# Mutating a minibinder against a Pleocyemata DRBM domain-containing protein

The target was a DRBM domain-containing protein from Pleocyemata.

Target sequence: MKAESNFPFQSTEPVKVPNPAKQVPEGAASMHPVMVLHQMKPGLLYNTNQTTRDNKSFFTVTADIDGKEFSGKGTNVKKAKFFLANTAILGLYGVESTFEISA

Starting binder sequence: SEEEEEEEEEEEGYRELKGYIEFLDDMLDYFAEEAKKKEGKRKARIMDLIAKIKRAKKEGMKLLKKGRGKKAVKEFRKEYDDGMAELIKLNRQQ

Here is the predicted structure of the unmutated complex.
Amino acid sequence: MKAESNFPFQSTEPVKVPNPAKQVPEGAASMHPVMVLHQMKPGLLYNTNQTTRDNKSFFTVTADIDGKEFSGKGTNVKKAKFFLANTAILGLYGVESTFEISA
Amino acid sequence: SEEEEEEEEEEEGYRELKGYIEFLDDMLDYFAEEAKKKEGKRKARIMDLIAKIKRAKKEGMKLLKKGRGKKAVKEFRKEYDDGMAELIKLNRQQ
Repeated sequence: MKAESNFPFQSTEPVKVPNPAKQVPEGAASMHPVMVLHQMKPGLLYNTNQTTRDNKSFFTVTADIDGKEFSGKGTNVKKAKFFLANTAILGLYGVESTFEISA
Repeated sequence: SEEEEEEEEEEEGYRELKGYIEFLDDMLDYFAEEAKKKEGKRKARIMDLIAKIKRAKKEGMKLLKKGRGKKAVKEFRKEYDDGMAELIKLNRQQ
């Protein structure tokens, strides 16, 4: 609407509610990356593979997102998912996470 | 056919609901550890959030047993969305 008439309801600045289905959440860099990824891809399922070496377990988590494969590795599934999600939100959405989890 | 399309949509919804429940488990684990680090009002808010997540997971598990994929996800998301703003607020590190 370009009318400069007596239209008091329309803001001169675009004020829109973000599209909740496809918008990166505000403050995503300070959110748990698994939560960010879930917001962008609700119900995303991860594939987990375990390998054992020298009586120690290592976990590899993978996910295919928008035709790209992402992976993360760790000493437990939670760490592997965290790494995957960090990589995915950076590569897909440009989110540089500053979120930290406890060791 | 219409039956095949409907079955595919139900299977997709079923997988999506499983993904939501797995996500809730991940958040339960995270907030359980956060609750140990906090005291007072902050801890109380995290404990309240944990209780909400447990209820949502219990409801999601019931829906899974009924085998209603897409409808189950829709109902689940409505309850889940109400708690999401609080999840985001408590998840941010300040």

All structures and binding outcomes here were predicted from computer models of the complex, not measured.

Trial 1. The complex formed by the target and the binder bearing Tyr20Val/Phe23Leu/Met27Leu/Asp29Glu was predicted to be far looser than with the starting design, the first template. All four positions lay on binder helix 1, where Tyr20 had rested against target His38, Pro42 and Gly43, Phe23 against Val34, Met35 and His38, Met27 against His32 and Met35, and Asp29 against Lys78. The variant could not be placed reliably. Shrinking two aromatic residues may have stripped away needed surface, but no mutation could be singled out.

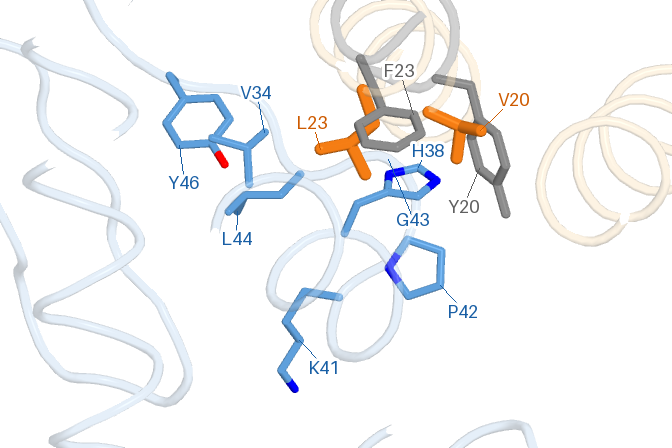
Phe23Leu and Tyr20Val laid onto the earlier pose near target Val34, His38 and Pro42, with old side chains gray, new ones orange and target residues blue. Each close-up shows one of several predicted models, with close polar atoms joined by dashes; the description keeps to bonds found in a majority of the models.

Trial 2. What Glu16Asp/Asp26Ile/Asp29Glu/Tyr80Leu did to predicted binding was reduce it sharply, leaving no dependable model of the complex. In the template, binder Asp26 had formed a salt bridge with target Lys81, and Tyr80, on helix 3, had hydrogen-bonded to target His38. Isoleucine and leucine can do neither, which suggested a cause, although the two conservative acid swaps could not be excluded.

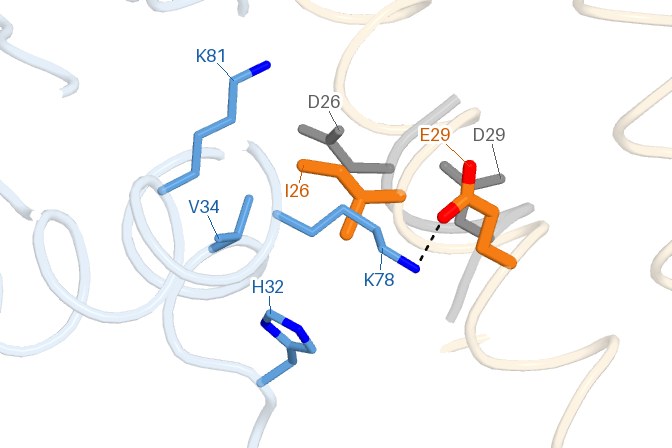
Asp26Ile and Asp29Glu with target Lys78 and Lys81.

Trial 3. What Arg15Gly/Glu22Pro/Met27Ile/Asp29Lys produced was much weaker predicted binding, again without a settled pose. Glycine removed the side chain that had lain against target Leu45, proline tends to break a helix, and lysine put a positive charge where Asp29 had met target Lys78. Any of these, or the branched isoleucine at position 27, might have contributed.

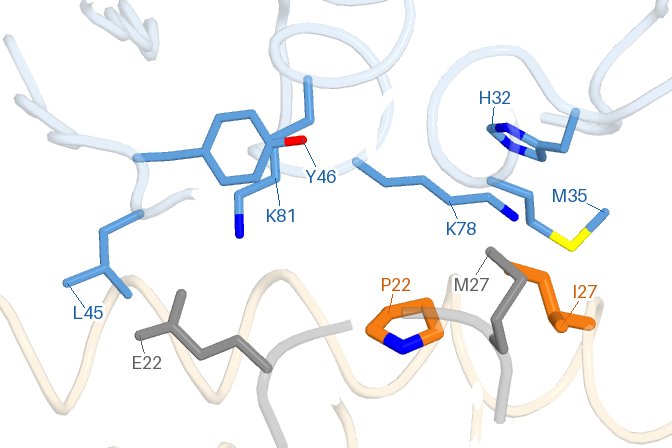
Met27Ile and Glu22Pro with target His32, Met35, Leu45 and Lys81.

Trial 4. Predicted binding by the Tyr30Asn variant trailed that of the template by a wide margin. The tyrosine, on binder helix 1, had packed against target His32 and Phe99, and with a small polar amide in its place no convincing complex emerged. Because this mutation stood alone, it offered direct evidence for the tyrosine's importance, probably as a broad ring meeting other rings.

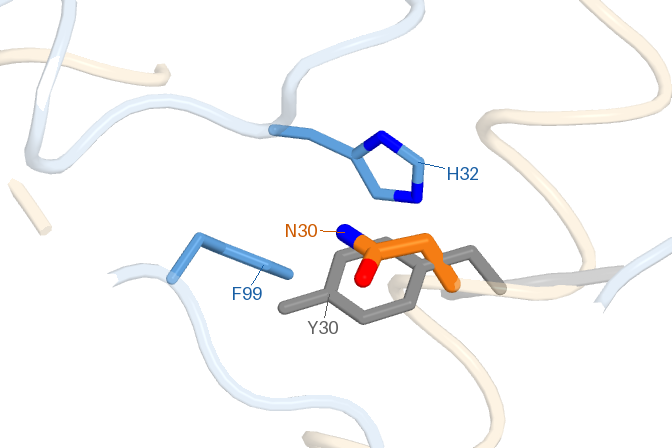
Tyr30Asn with target His32 and Phe99.

Trial 5. With Tyr20Met/Asn91Met in place, the binder plausibly bound the target worse. Binder Met20 only grazed target His38 and Gly43, where the tyrosine had packed firmly. Met91, on helix 3, added contact with target Met31 but gave up the asparagine's hydrogen bond to the His32 backbone. Packing also shifted elsewhere, with binder Ile88 replacing Met84 against target Gln39, so the cost was hard to assign.

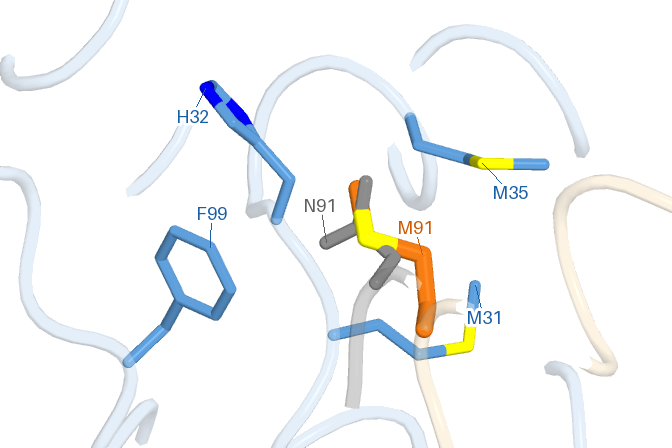
Asn91Met with target Met31, His32, Met35 and Phe99.

Trial 6. Next came Tyr20Thr, and predicted binding held. Threonine stayed against target His38 but no longer packed on Pro42 or Gly43, while binder Phe31 took over from Leu87 in touching target Met35. The large ring at position 20 therefore seemed dispensable. With no clear gain, the starting design remained the template.

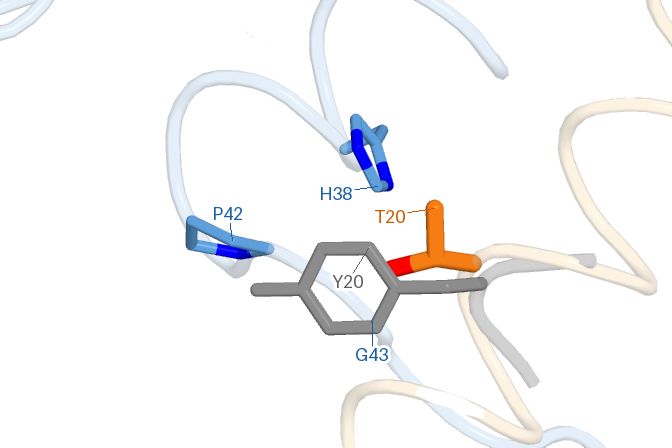
Tyr20Thr with target His38, Pro42 and Gly43.

Trial 7. The complex with the binder bearing Leu87Met was likely tighter than with the template. Both side chains, projecting from helix 3, packed against target Met35, and binder Ile88 now also reached target Gln39. The longer, unbranched methionine may have fitted more easily against Met35 and let the helix settle. This variant became the template.

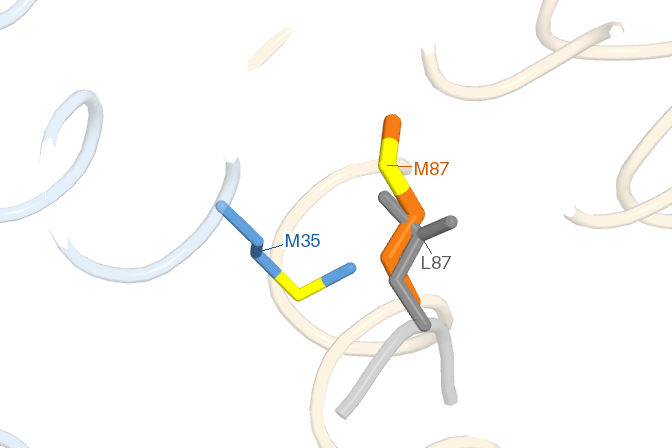
Leu87Met with target Met35.

Trial 8. What Glu39Ser did to predicted binding was essentially nothing. This binder position sat in a loop and made no lasting contact with the target as either residue, so removing its charge apparently mattered little. The mutation was not kept.

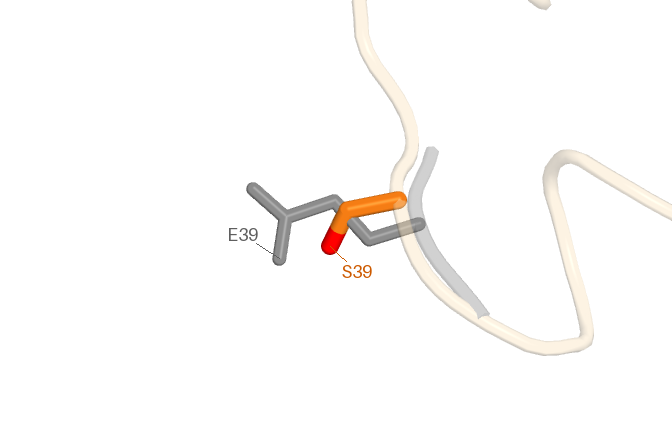
Glu39Ser, with no target residue close enough to be drawn.

Trial 9. Arg15Tyr/Phe31Met produced far weaker predicted binding, and the binder's position became uncertain. In the template, these helix 1 residues had touched target Leu45 and Met35, respectively. Tyrosine is stiffer than arginine and uncharged, and methionine lacks phenylalanine's flat face, but the contacts did not reveal which change mattered.

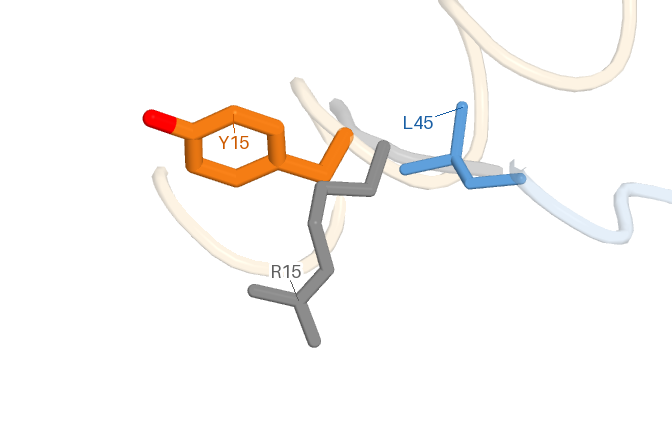
Arg15Tyr with target Leu45.

Trial 10. Predicted binding by the Asp25Ser/Asn91Met variant resembled that of the template, which was retained. Binder position 25 stayed clear of the target. Met91 kept the asparagine's packing against target Met31 and Met35 and added His32. Methionine thus appeared acceptable here, though an extra contact did not guarantee a gain.

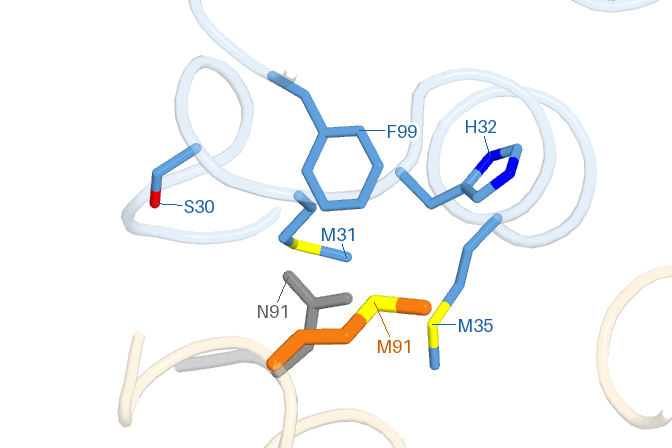
Asn91Met with target Ser30, Met31, His32, Met35 and Phe99.

Trial 11. With Met87Tyr in place, the binder was expected to bind much worse. The tyrosine kept contact with target Met35, reached Met31 and hydrogen-bonded to the His32 backbone. However, binder Tyr80 lost its hydrogen bond to target His38, Ile88 left Gln39, and Asn91 traded packing on Met31 for a hydrogen bond to Ser30. The rigid ring probably displaced helix 3 at a spot that suited leucine or, better, methionine.

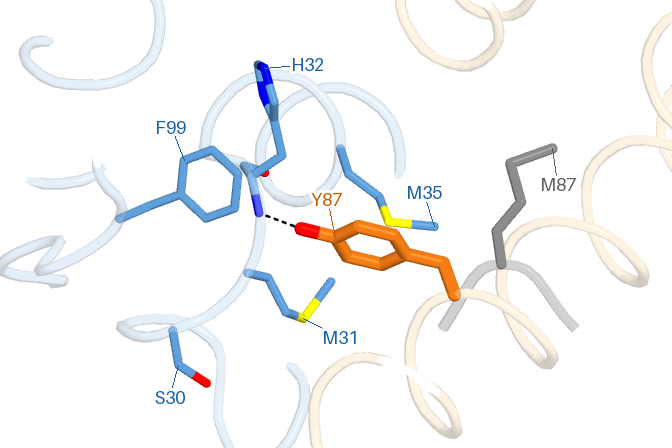
Met87Tyr with target Ser30, Met31, His32 and Met35.

Trial 12. For Gly19Trp/Phe23Thr/Tyr80Leu/Met84Ser, predicted binding worsened greatly, and no trustworthy pose remained. Binder Gly19 had lain close to the target loop from Gly43 to Leu45, perhaps leaving little room for tryptophan. The other mutations all shrank side chains that had packed against target His38 and, between them, Val34, Met35 and Gln39. Crowding and lost packing were both possible causes.

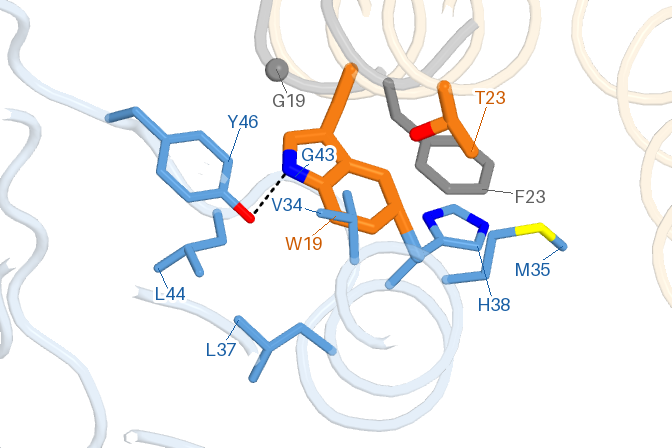
Gly19Trp and Phe23Thr with target Val34, Met35, His38 and Gly43.

Trial 13. The complex with the binder bearing Tyr20Met/Tyr80Trp was likely tighter than with the template. Trp80 gave up the hydrogen bond to target His38 but packed against both His38 and Pro42, while Met20 only brushed Pro42 and Gly43. Binder Ile88 also gained target Pro25, and Met84 left Met35. The larger ring may have used space vacated by Tyr20, which could explain why Tyr20Met fared differently in trial 5. The pair was carried forward in the new template.

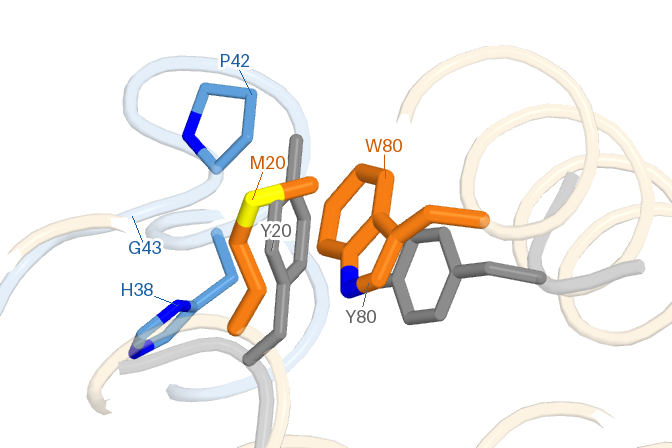
Tyr20Met and Tyr80Trp with target His38, Pro42 and Gly43.

Trial 14. What Gly19Asn/Ile88Val did to predicted binding was reduce it severely. Binder Asn19 packed against target Leu45, but the shorter Val88 held only Met31, losing Pro25 and Gln39, and Trp80 came away from target Pro42. Added bulk beside the target loop may have pushed the binder outward, or valine may simply have been too small.

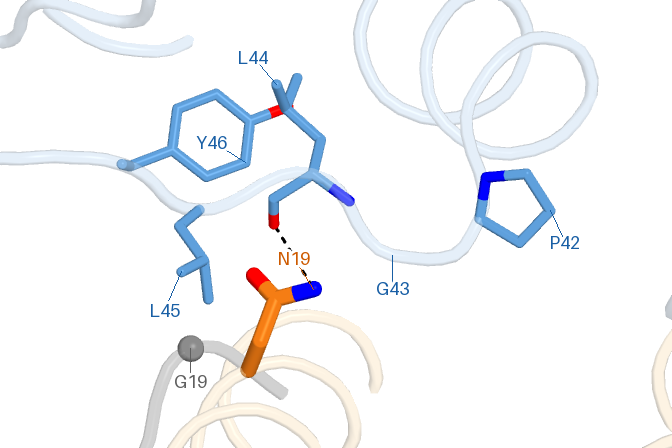
Gly19Asn with the target stretch from Pro42 to Tyr46.

Trial 15. Glu3Ala/Glu16Gln/Ile88Phe/Asn91Met produced tighter predicted binding. Binder Phe88 kept the isoleucine's contacts with target Pro25, Met31 and Gln39 and added Met35 and Val36, while Met91 extended from Met31 to Met35 and Phe99. On helix 1, Gln16 hydrogen-bonded to the target Pro42 backbone, whereas the glutamate had merely skimmed Gly43; Ala3 stayed away from the target. Fuller coverage of a hydrophobic patch was a reasonable explanation, but no mutation was isolated, and all four entered the template.

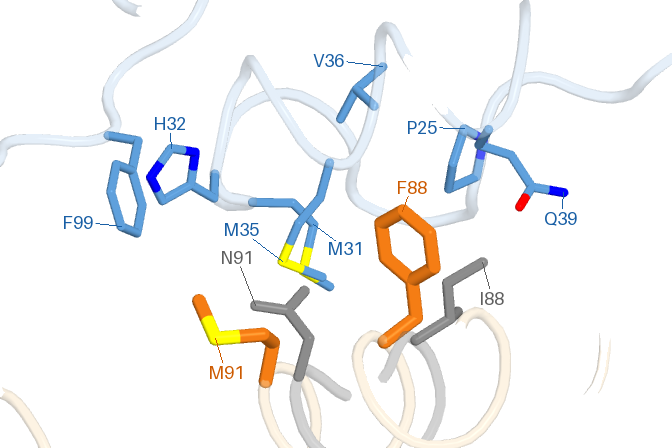
Ile88Phe and Asn91Met with target Pro25, Met31, Met35, Val36, Gln39 and Phe99.

Trial 16. Predicted binding by the Phe23Leu/Trp80Leu/Met84Leu/Phe88Tyr variant fell far behind that of the template. The binder shifted on the target. Leu23 kept the phenylalanine's partners, but Leu80 lost target Pro42 and scarcely reached His38, Leu84 moved from Gln39 to Met35, and Tyr88 retained only Met31. Binder Gln16 also lost its hydrogen bond. Removing the large ring at position 80 and bringing a hydroxyl to the nonpolar patch at 88 may both have hurt.

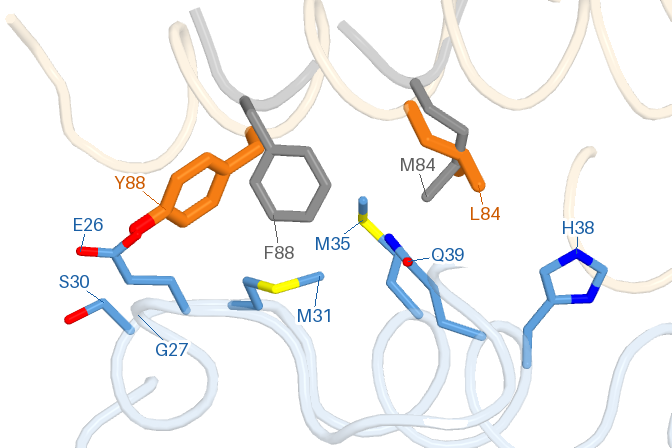
Phe88Tyr and Met84Leu, with the old binder laid onto the new pose, near target Met31, Met35, His38 and Gln39.

Trial 17. With Met84Asp in place, the binder plausibly bound far worse. The methionine had packed against target Gln39, whereas the short, charged aspartate made only glancing contact there and with Met35 and His38. Along helix 3, binder Trp80 lost target Pro42, Phe88 lost Val36 and Met91 lost Phe99. A charge amid these hydrophobic side chains probably unsettled the whole face.

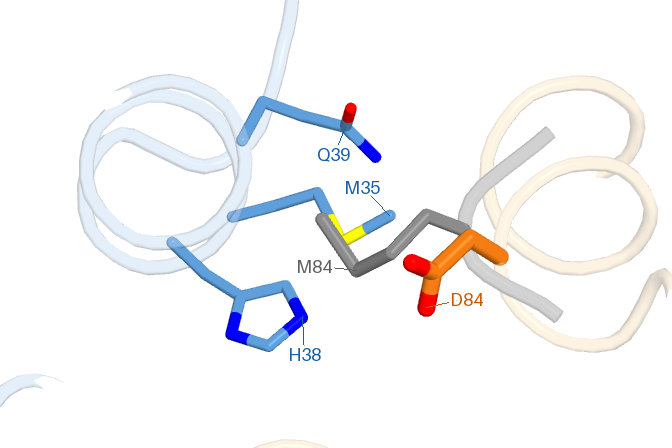
Met84Asp with target Met35, His38 and Gln39.

Trial 18. With Leu28Ile, predicted binding held steady. Neither side chain at this helix 1 position stayed in touch with the target, and the exchange preserved size and hydrophobic character. The template was left unchanged.

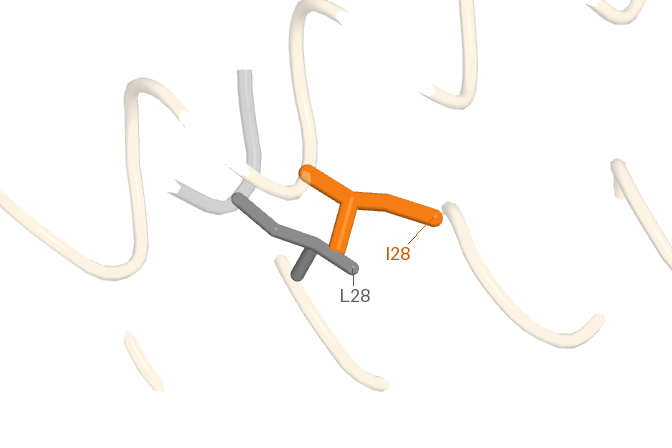
Leu28Ile, with no target residue near enough to be drawn.

The best design overall came from trial 15 and carried Glu3Ala/Glu16Gln/Tyr20Met/Tyr80Trp/Leu87Met/Ile88Phe/Asn91Met. It was predicted to bind far better than the starting design, with a confidently modelled interface.

Final binder sequence: SEAEEEEEEEEEGYRQLKGMIEFLDDMLDYFAEEAKKKEGKRKARIMDLIAKIKRAKKEGMKLLKKGRGKKAVKEFRKEWDDGMAEMFKLMRQQ

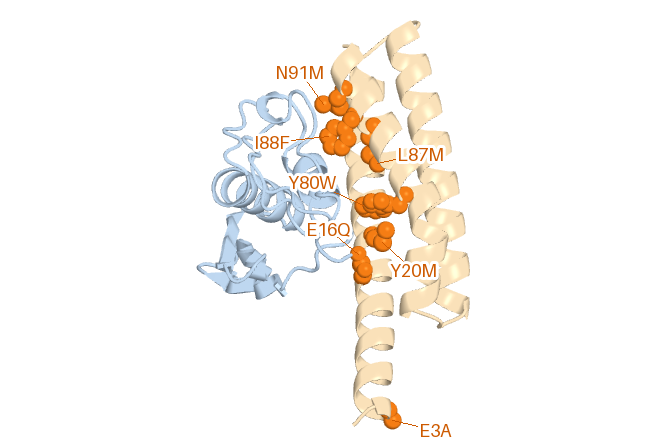
The whole final complex, with the target pale blue, the binder pale orange and side chains that differ from the start as orange spheres.

The predictions favored a broad hydrophobic face, built from binder helices 1 and 3, over the target surface from Met31 to Pro42. Single mutations gave the firmest support to Tyr30 against target His32 and Phe99, Met84 against Gln39, and a flexible Met87 against Met35. Combined mutations supported Trp80 over target His38 and Pro42, and Phe88 with Met91 around Met31 and Met35. Binder Phe23 and Met27 stayed against target Val34 and Met35, although neither was tested alone.

At the edges, the favored design set binder Glu22 and Asp26 against target Lys81, Asp29 against Lys78, and Gln16 against the Pro42 backbone. Binder positions 20, 25, 28 and 39 tolerated the single or paired changes of trials 6, 8, 10 and 18. The predictions argued against a small polar residue at binder position 30, aspartate at 84 and tyrosine at 87. More tentatively, since these changes always came with others, they favored keeping Gly19 small and avoiding smaller side chains at 23, 80 and 88.